# Tuning a helical minibinder against a flavodoxin-like domain

The surface covered by this binder centered on a target helix with exposed aromatic and aliphatic side chains. Beside it lay several loops offering backbone groups, small polar residues and some positive charge. The target was a flavodoxin-like domain-containing protein from a Spirochaetales bacterium, possibly just one domain of it, and the binder was an 81-residue minibinder.

Target sequence: MSKGLIVYVTRTGHARELAQSLGQQLDYPVAEIKDLVSRTGFLGWLRSGSQAARKLATPISDPEADLTQASTVILVQPVWASGVVPPMRTWLENHRSELSHKKIALLNSHLGSPLERLKIAFENEFFPLTAFEGIKTHASETEKQQKITSFIEALQNQTD

Starting binder: DEEEEISEYVEELMEAMIEYLEDKGDKESAKIMKELLKKFKKGIENGEDLEDLLFELNEDFKAYFKDREESFDDFLYKISQ

Co-folded model of the target and the binder:
């Protein structure tokens, strides 16, 4: 029986791969937050960064994930302009009260973004983070696995 | 500052593009991308309007991808591996 839930947002599929790997290792169900905004091309990529920097929430198709049985929720996202991506922001706002007493962790896929600002902003706006990590998308598989292992250890070594 | 965050976001992308092209041994394409990044950074340094710089960069990217089988999204996917 699962004690956790993994939700993710993805643009290119990388966050899905991370979320699925994490779900297999933890035996947690995995759900996709579907982004309803088209973000293709360079202009779509720029708009994505602008929206994240402006802290905008954009329309989603909310997954039918059961939060009542999860004491831990893991968020997996790409990083756009060092921000919480707009579809993730929407999901967090929709479920804020349900999440307020759970352990929250954030795993990020990025191209080399500085992550300290993102962690501070997330904790100020939403919840304290039990675990926080970033994985560069072009990192070796060994480095990616080391980061995932460290993330899981941080999550499992926290006392309730 | 939103403008600073956007300029950093663009520079991070272009640096990742250059690194990828160099790793693949495509020195000609890497040189082109380096010149585009240099032009963008100089415009920022000179205080030029960010929207104008992004428009110019978009036009330069369109020219870059025009004769290539790889689109911007294809390239983005590859550097996000």
């Amino acid at each position: 029986m699962s004690k956790g839930l993994i939700v993710y947002v993805t643009r290119t599929g990388h966050a899905r791969e991370l979320a699925q790997s994490l779900g297999q290792q933890l035996d947690y169900p995995v759900a996709e937050i579907k982004d309803l905004v088209s973000r293709t091309g360079f202009l779509g990529w720029l708009r994505s960064g602008s929206q994240a920097a402006r802290k905008l929430a954009t329309p989603i198709s909310d997954p039918e994930a059961d939060l009542t049985q999860a004491s831990t929720v893991i968020l997996v996202q790409p990083v756009w302009a060092s921000g919480v991506v707009p579809p993730m922001r929407t999901w967090l706002e929709n479920h804020r009260s349900e999440l307020s007493h759970k352990k929250i962790a954030l795993l990020n896929s990025h191209l080399g973004s500085p992550l300290e600002r993102l962690k501070i902003a997330f904790e100020n706006e939403f919840f304290p983070l039990t675990a926080f990590e970033g994985i560069k998308t072009h990192a070796s598989e060994t480095e990616k696995q080391q980061k995932i292992t460290s993330f899981i250890e941080a999550l499992q070594n926290q006392t309730d | 500052d939103e403008e600073e965050e956007i300029s950093e976001y663009v520079e991070e992308l272009m640096e990742a593009m250059i690194e990828y092209l160099e790793d693949k041994g495509d020195k000609e394409s890497a040189k082109i991308m380096k010149e585009l990044l240099k032009k963008f950074k100089k415009g920022i340094e000179n205080g030029e309007d960010l929207e104008d710089l992004l428009f110019e960069l978009n036009e330069d990217f369109k020219a870059y991808f025009k004769d290539r089988e790889e689109s911007f999204d294809d390239f983005l996917y590859k550097i996000s591996q």

Every structure here was predicted, and every verdict on binding came from scoring those models rather than from an experiment.

At the start, the binder's first helix ran across target W45, G49 and S50, while its third and fourth helices gathered around target F42. Each trial mutated the reference, meaning the best design up to that point.

## The helices around target F42 and W45

Trial 1 combined I6T+Y77H and scored far below the reference. Binder I6 had packed against target G49 and S50, whereas threonine only grazed L46. At binder position 77, histidine traded tyrosine's packing on target T12 for a hydrogen bond to its backbone. Binder L76 also lost target W45. Reduced nonpolar coverage may explain the drop, though neither mutation was tested alone.

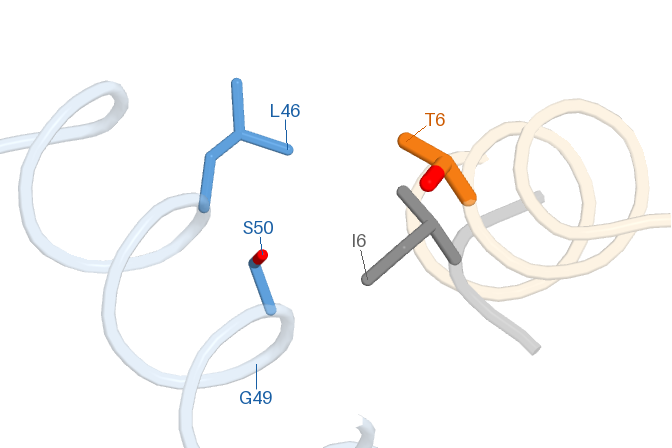
Binder I6T near target L46, G49 and S50, with the old side chain gray, the new one orange and target residues blue, as in all the close-ups. The close-ups each come from a single predicted structure, whose polar contacts are dashed; the text counts only contacts that most of the models share.

With F61Y+D73N in trial 2, the modelled interface deteriorated sharply. Binder position 61 still packed on target F42. D73, however, had rested on target T40 and hydrogen-bonded to the backbone of G41, and asparagine barely reached G41. A carboxylate accepts hydrogen bonds more strongly than an amide, which could matter here, although the added hydroxyl at 61 may also have cost something.

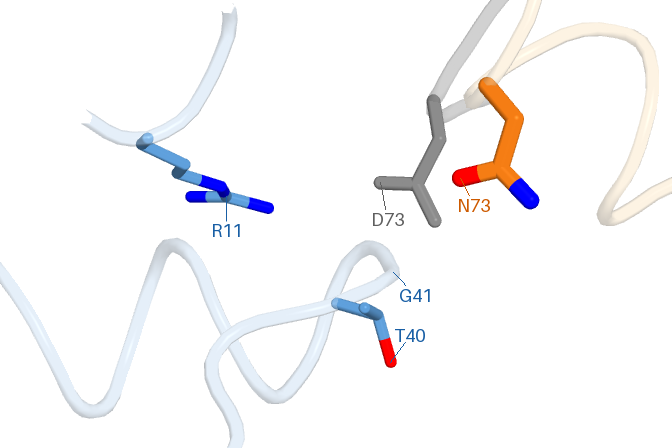
Binder D73N with target R11, T40 and G41.

Trial 3, F61E+D73V, was also far inferior by the score. The complex could not be predicted with confidence, so there were no new contacts to read. Plausibly, glutamate made a poor neighbor for the ring of target F42, while valine lacked the polar side chain that had engaged G41.

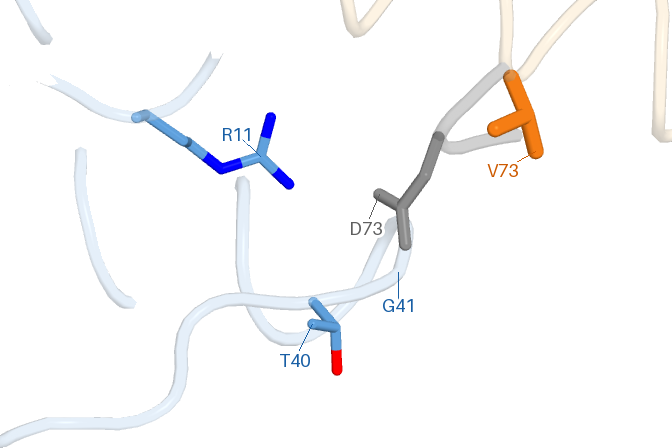
Binder D73V, laid onto the earlier design's pose, with target R11, T40 and G41.

In trial 4, A16V scored well below the reference. Binder A16 had no consistent target contact, and valine merely brushed target L111. Elsewhere, binder Y9 lost its hydrogen bond to the W45 backbone and I6 slipped off G49. The branched side chain may have nudged the first helix, but the local contacts did not explain so large a loss.

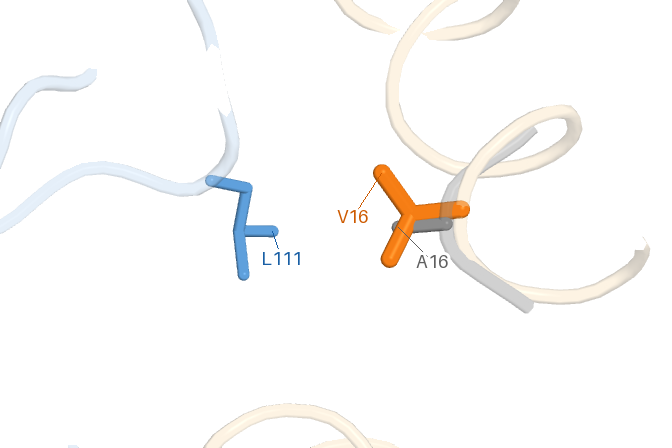
Binder A16V beside target L111.

Y9M, in trial 5, caused a large deterioration of the modelled interface. Binder Y9 had packed among target W45, G49, W80 and A81 while hydrogen-bonding to W45, including its backbone. Methionine kept much of the packing but lost W80 and the hydrogen bonds. This site appeared to need tyrosine's pairing of a flat ring with a hydroxyl.

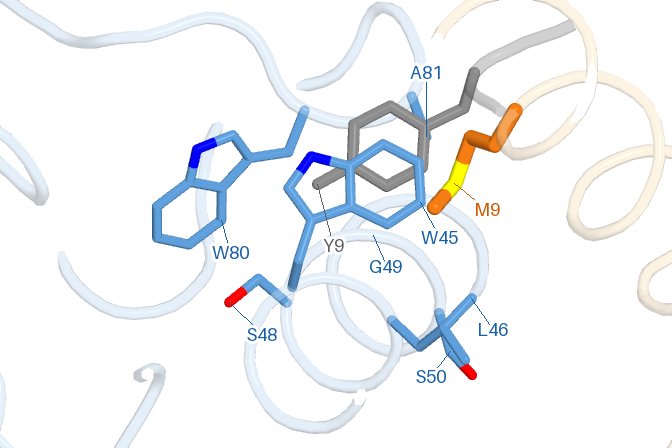
Binder Y9M among target W45, L46, S48, G49, S50, W80 and A81.

## The binder's tail and central contacts

Trial 6 introduced N58Y+Q81P, which was superior by the score and became the reference. Binder N58 had touched target F42 and L43, and tyrosine packed on F42. The larger rearrangement was in the tail. Q81 had made a backbone hydrogen bond to target K144, whereas proline nestled against P78, S109 and L111 and hydrogen-bonded through its backbone to T12. A compact, rigid ring may have suited that recess, but the two mutations shared the credit.

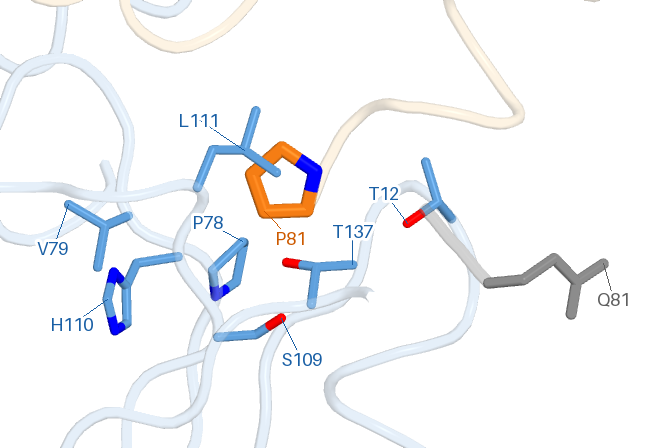
Binder Q81P, with the old binder laid onto the new pose, among target T12, P78, V79, S109, H110, L111 and T137.

M17A+L76V scored about level with the reference in trial 7 and was not kept. Neither residue at binder position 17 held a steady target contact. At 76, valine gave up target G41 but still packed on F42 and W45, which may be why shortening it was tolerated.

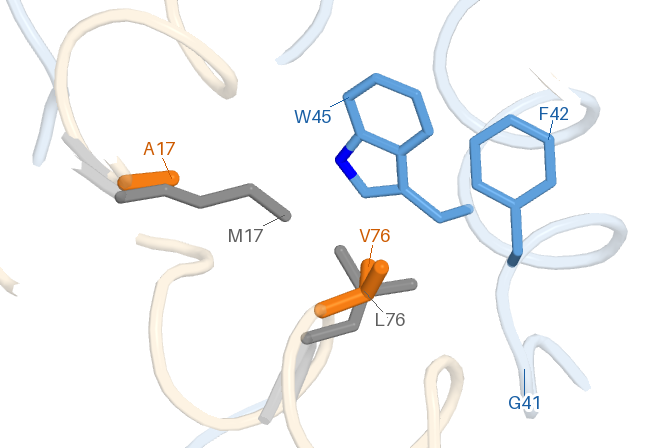
Binder L76V and M17A, with target G41, F42 and W45.

Trial 8 paired I6P+I79V, and the modelled interface deteriorated greatly. Binder position 79 kept its backbone hydrogen bond to target H138, while proline at 6 lost the packing on G49 and S50. Nearby, binder E2 and E5 let go of target R54 and A53. Proline disrupts helical hydrogen bonding, making it the likelier culprit.

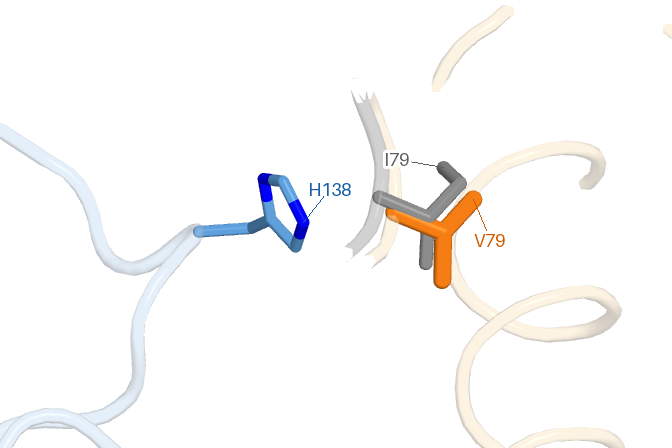
Binder I79V beside target H138.

## The first helix along target W45 to A53

In trial 9, I6T+Y9M proved far inferior by the score. Binder T6 had no stable contact in place of isoleucine's packing on target G49 and S50. M9 reached W45, G49, W80 and A81, just as tyrosine had, but made no hydrogen bonds. Together with trial 5, this suggested that simply occupying the site was insufficient.

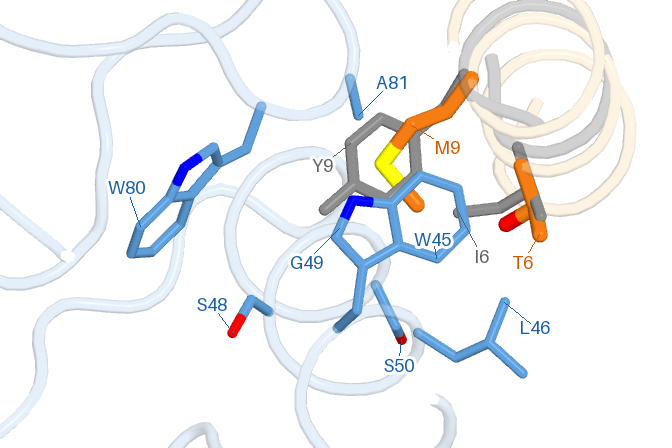
Binder Y9M and I6T, with target W45, L46, S48, G49, S50, W80 and A81.

V10D fell far below the reference in trial 10. Binder V10 had packed on target W45, and with aspartate the prediction gave no reliable binding arrangement. Pressing a charge against the tryptophan ring probably meant stripping away its water with little in return.

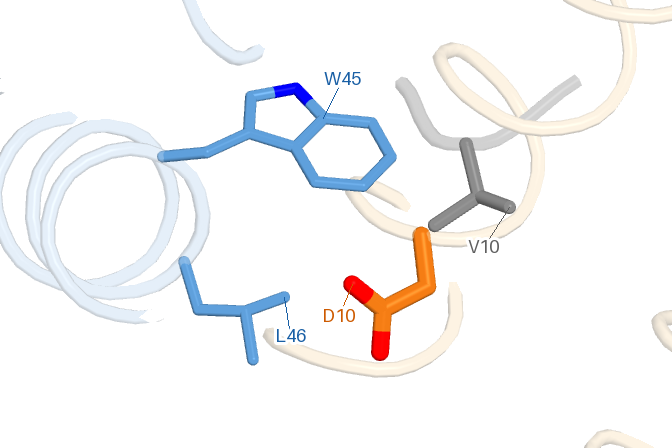
Binder V10D with target W45 and L46.

Trial 11, E5D, left the score essentially unchanged, and the reference stayed. Binder E5 had been resting on target A53, while the shorter aspartate formed a salt bridge with R117. At the edge of the interface, where water competes for charges, the exchange may have been an even one.

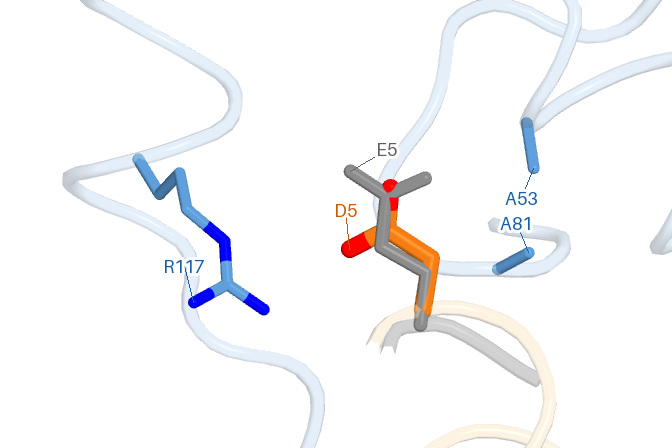
Binder E5D with target A53, A81 and R117.

## Around target R11 and T12

The modelled interface improved with S80T in trial 12, and the mutation was carried forward. Binder S80 had made a backbone hydrogen bond to target T12. Threonine preserved it, added a hydrogen bond to R11 and packed on W45. Farther away, binder E19 paired with target K136 and Y20 settled on H138. Threonine's extra methyl group may have steadied the tail while leaving a hydroxyl available.

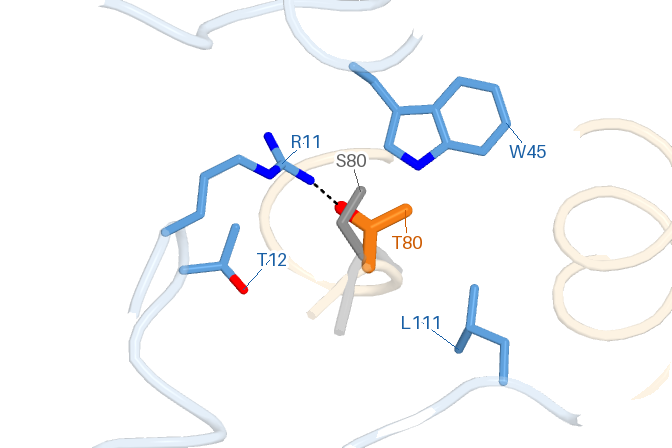
Binder S80T with target R11, T12, W45 and L111.

Trial 13, F61L+Y77D, scored above the reference and replaced it. Binder L61 lost phenylalanine's contact with target F42, although binder L13 now packed there. Y77 had only leaned on target T12. Aspartate retained that contact, reached T40, hydrogen-bonded to the G41 backbone and formed a salt bridge with R11. That fit of charge to surroundings was the likelier source of the gain, though no trial separated the two mutations.

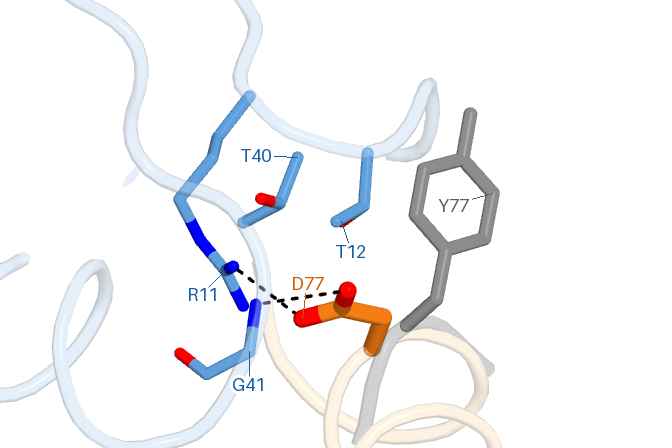
Binder Y77D with target R11, T12, T40 and G41.

## The flanks of the interface

E5L made no real difference to the score in trial 14 and was dropped. Like glutamate, leucine at binder position 5 packed on target A53, and it also touched R117. With acidic and nonpolar residues scoring alike, this position appeared permissive.

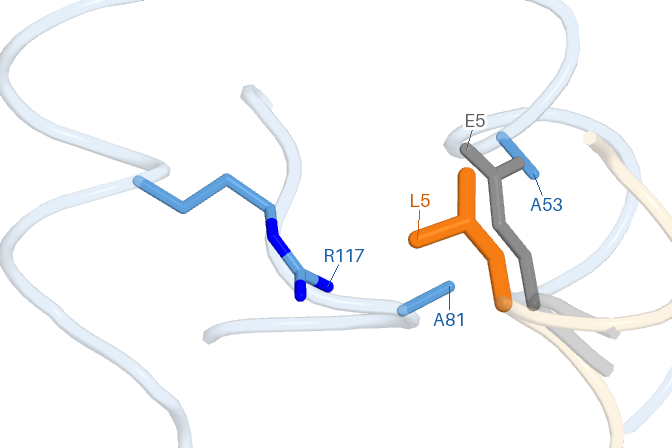
Binder E5L with target A53, A81 and R117.

In trial 15, L76V+I79Q was inferior by the score. Binder V76 still packed on target F42 and W45. Glutamine at 79 kept the backbone hydrogen bond to target H138 but replaced isoleucine's packing with a further hydrogen bond. Binder V10 lost W45, and the E19 salt bridge to K136 disappeared. Since L76V had been tolerated in trial 7, I79Q was the stronger suspect, although the background differed.

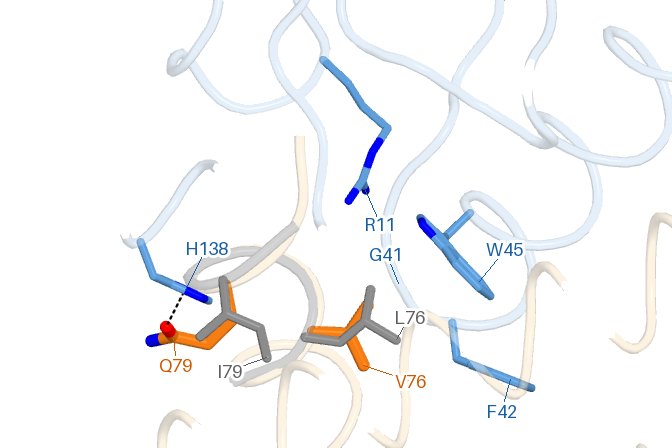
Binder I79Q and L76V, with target R11, G41, F42, W45 and H138.

Trial 16 brought in E12R+T80R, and the modelled interface deteriorated. Binder R12 still packed on target L111 and S113 and added G112, but exchanged glutamate's hydrogen bond to S113 for one to the A81 backbone. Binder R80 reached target W45 and the R39 backbone, yet placed a positive charge beside R11, where threonine had hydrogen-bonded. Repulsion may have outweighed the new contacts, though E12R could have contributed.

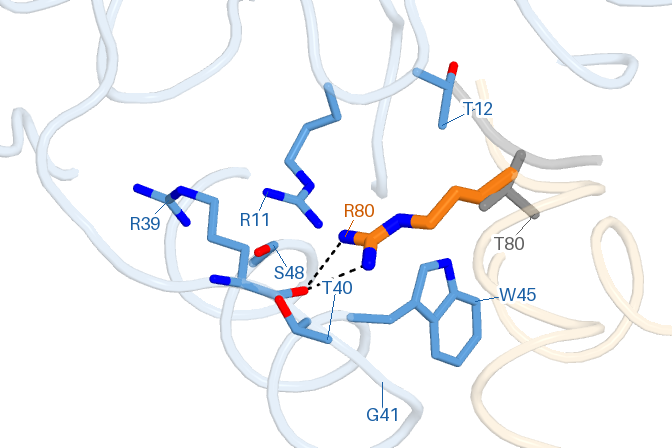
Binder T80R with target R11, T12, R39, T40, G41, W45 and S48.

## What the predictions favor on this surface

The best design came from trial 13 and carried N58Y+F61L+Y77D+S80T+Q81P. It scored far above the starting binder, with a confidently predicted interface.

Final binder: DEEEEISEYVEELMEAMIEYLEDKGDKESAKIMKELLKKFKKGIENGEDLEDLLFELYEDLKAYFKDREESFDDFLDKITP

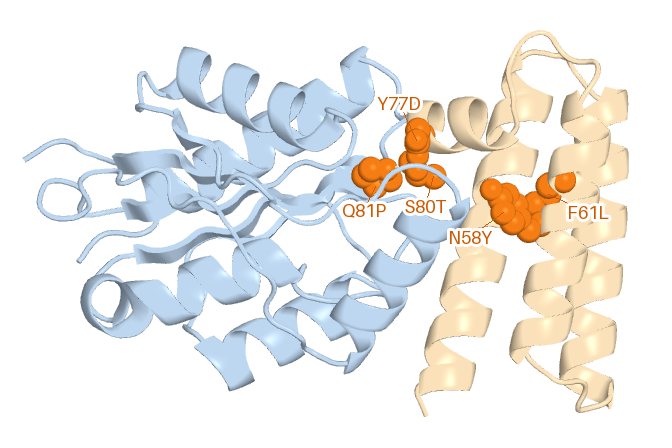
The whole final complex, with the target pale blue, the binder pale orange and side chains that differ from the start as orange spheres.

The predictions favor nonpolar cover over target F42 and W45, supplied by binder V10, L13, Y58, F72 and L76. Binder position 9 is best kept as tyrosine, which both packs and hydrogen-bonds. Isoleucine at 6 and a small alanine at 16 are also favored, while position 5 accepts varied chemistry.

Toward the target's loops, the models favor aspartates at binder 73 and 77, which engage the backbone around G41, with D77 also pairing with R11. They prefer isoleucine at 79 against target H138, threonine at 80 beside R11, and proline at 81 against P78, S109 and L111. Of the retained mutations, only S80T was tested alone.

The predictions argue against a charge at binder position 10, proline within the first helix, methionine at 9 and valine at 16. Paired mutations also caution against removing the acid at 73 or placing a positive charge next to target R11.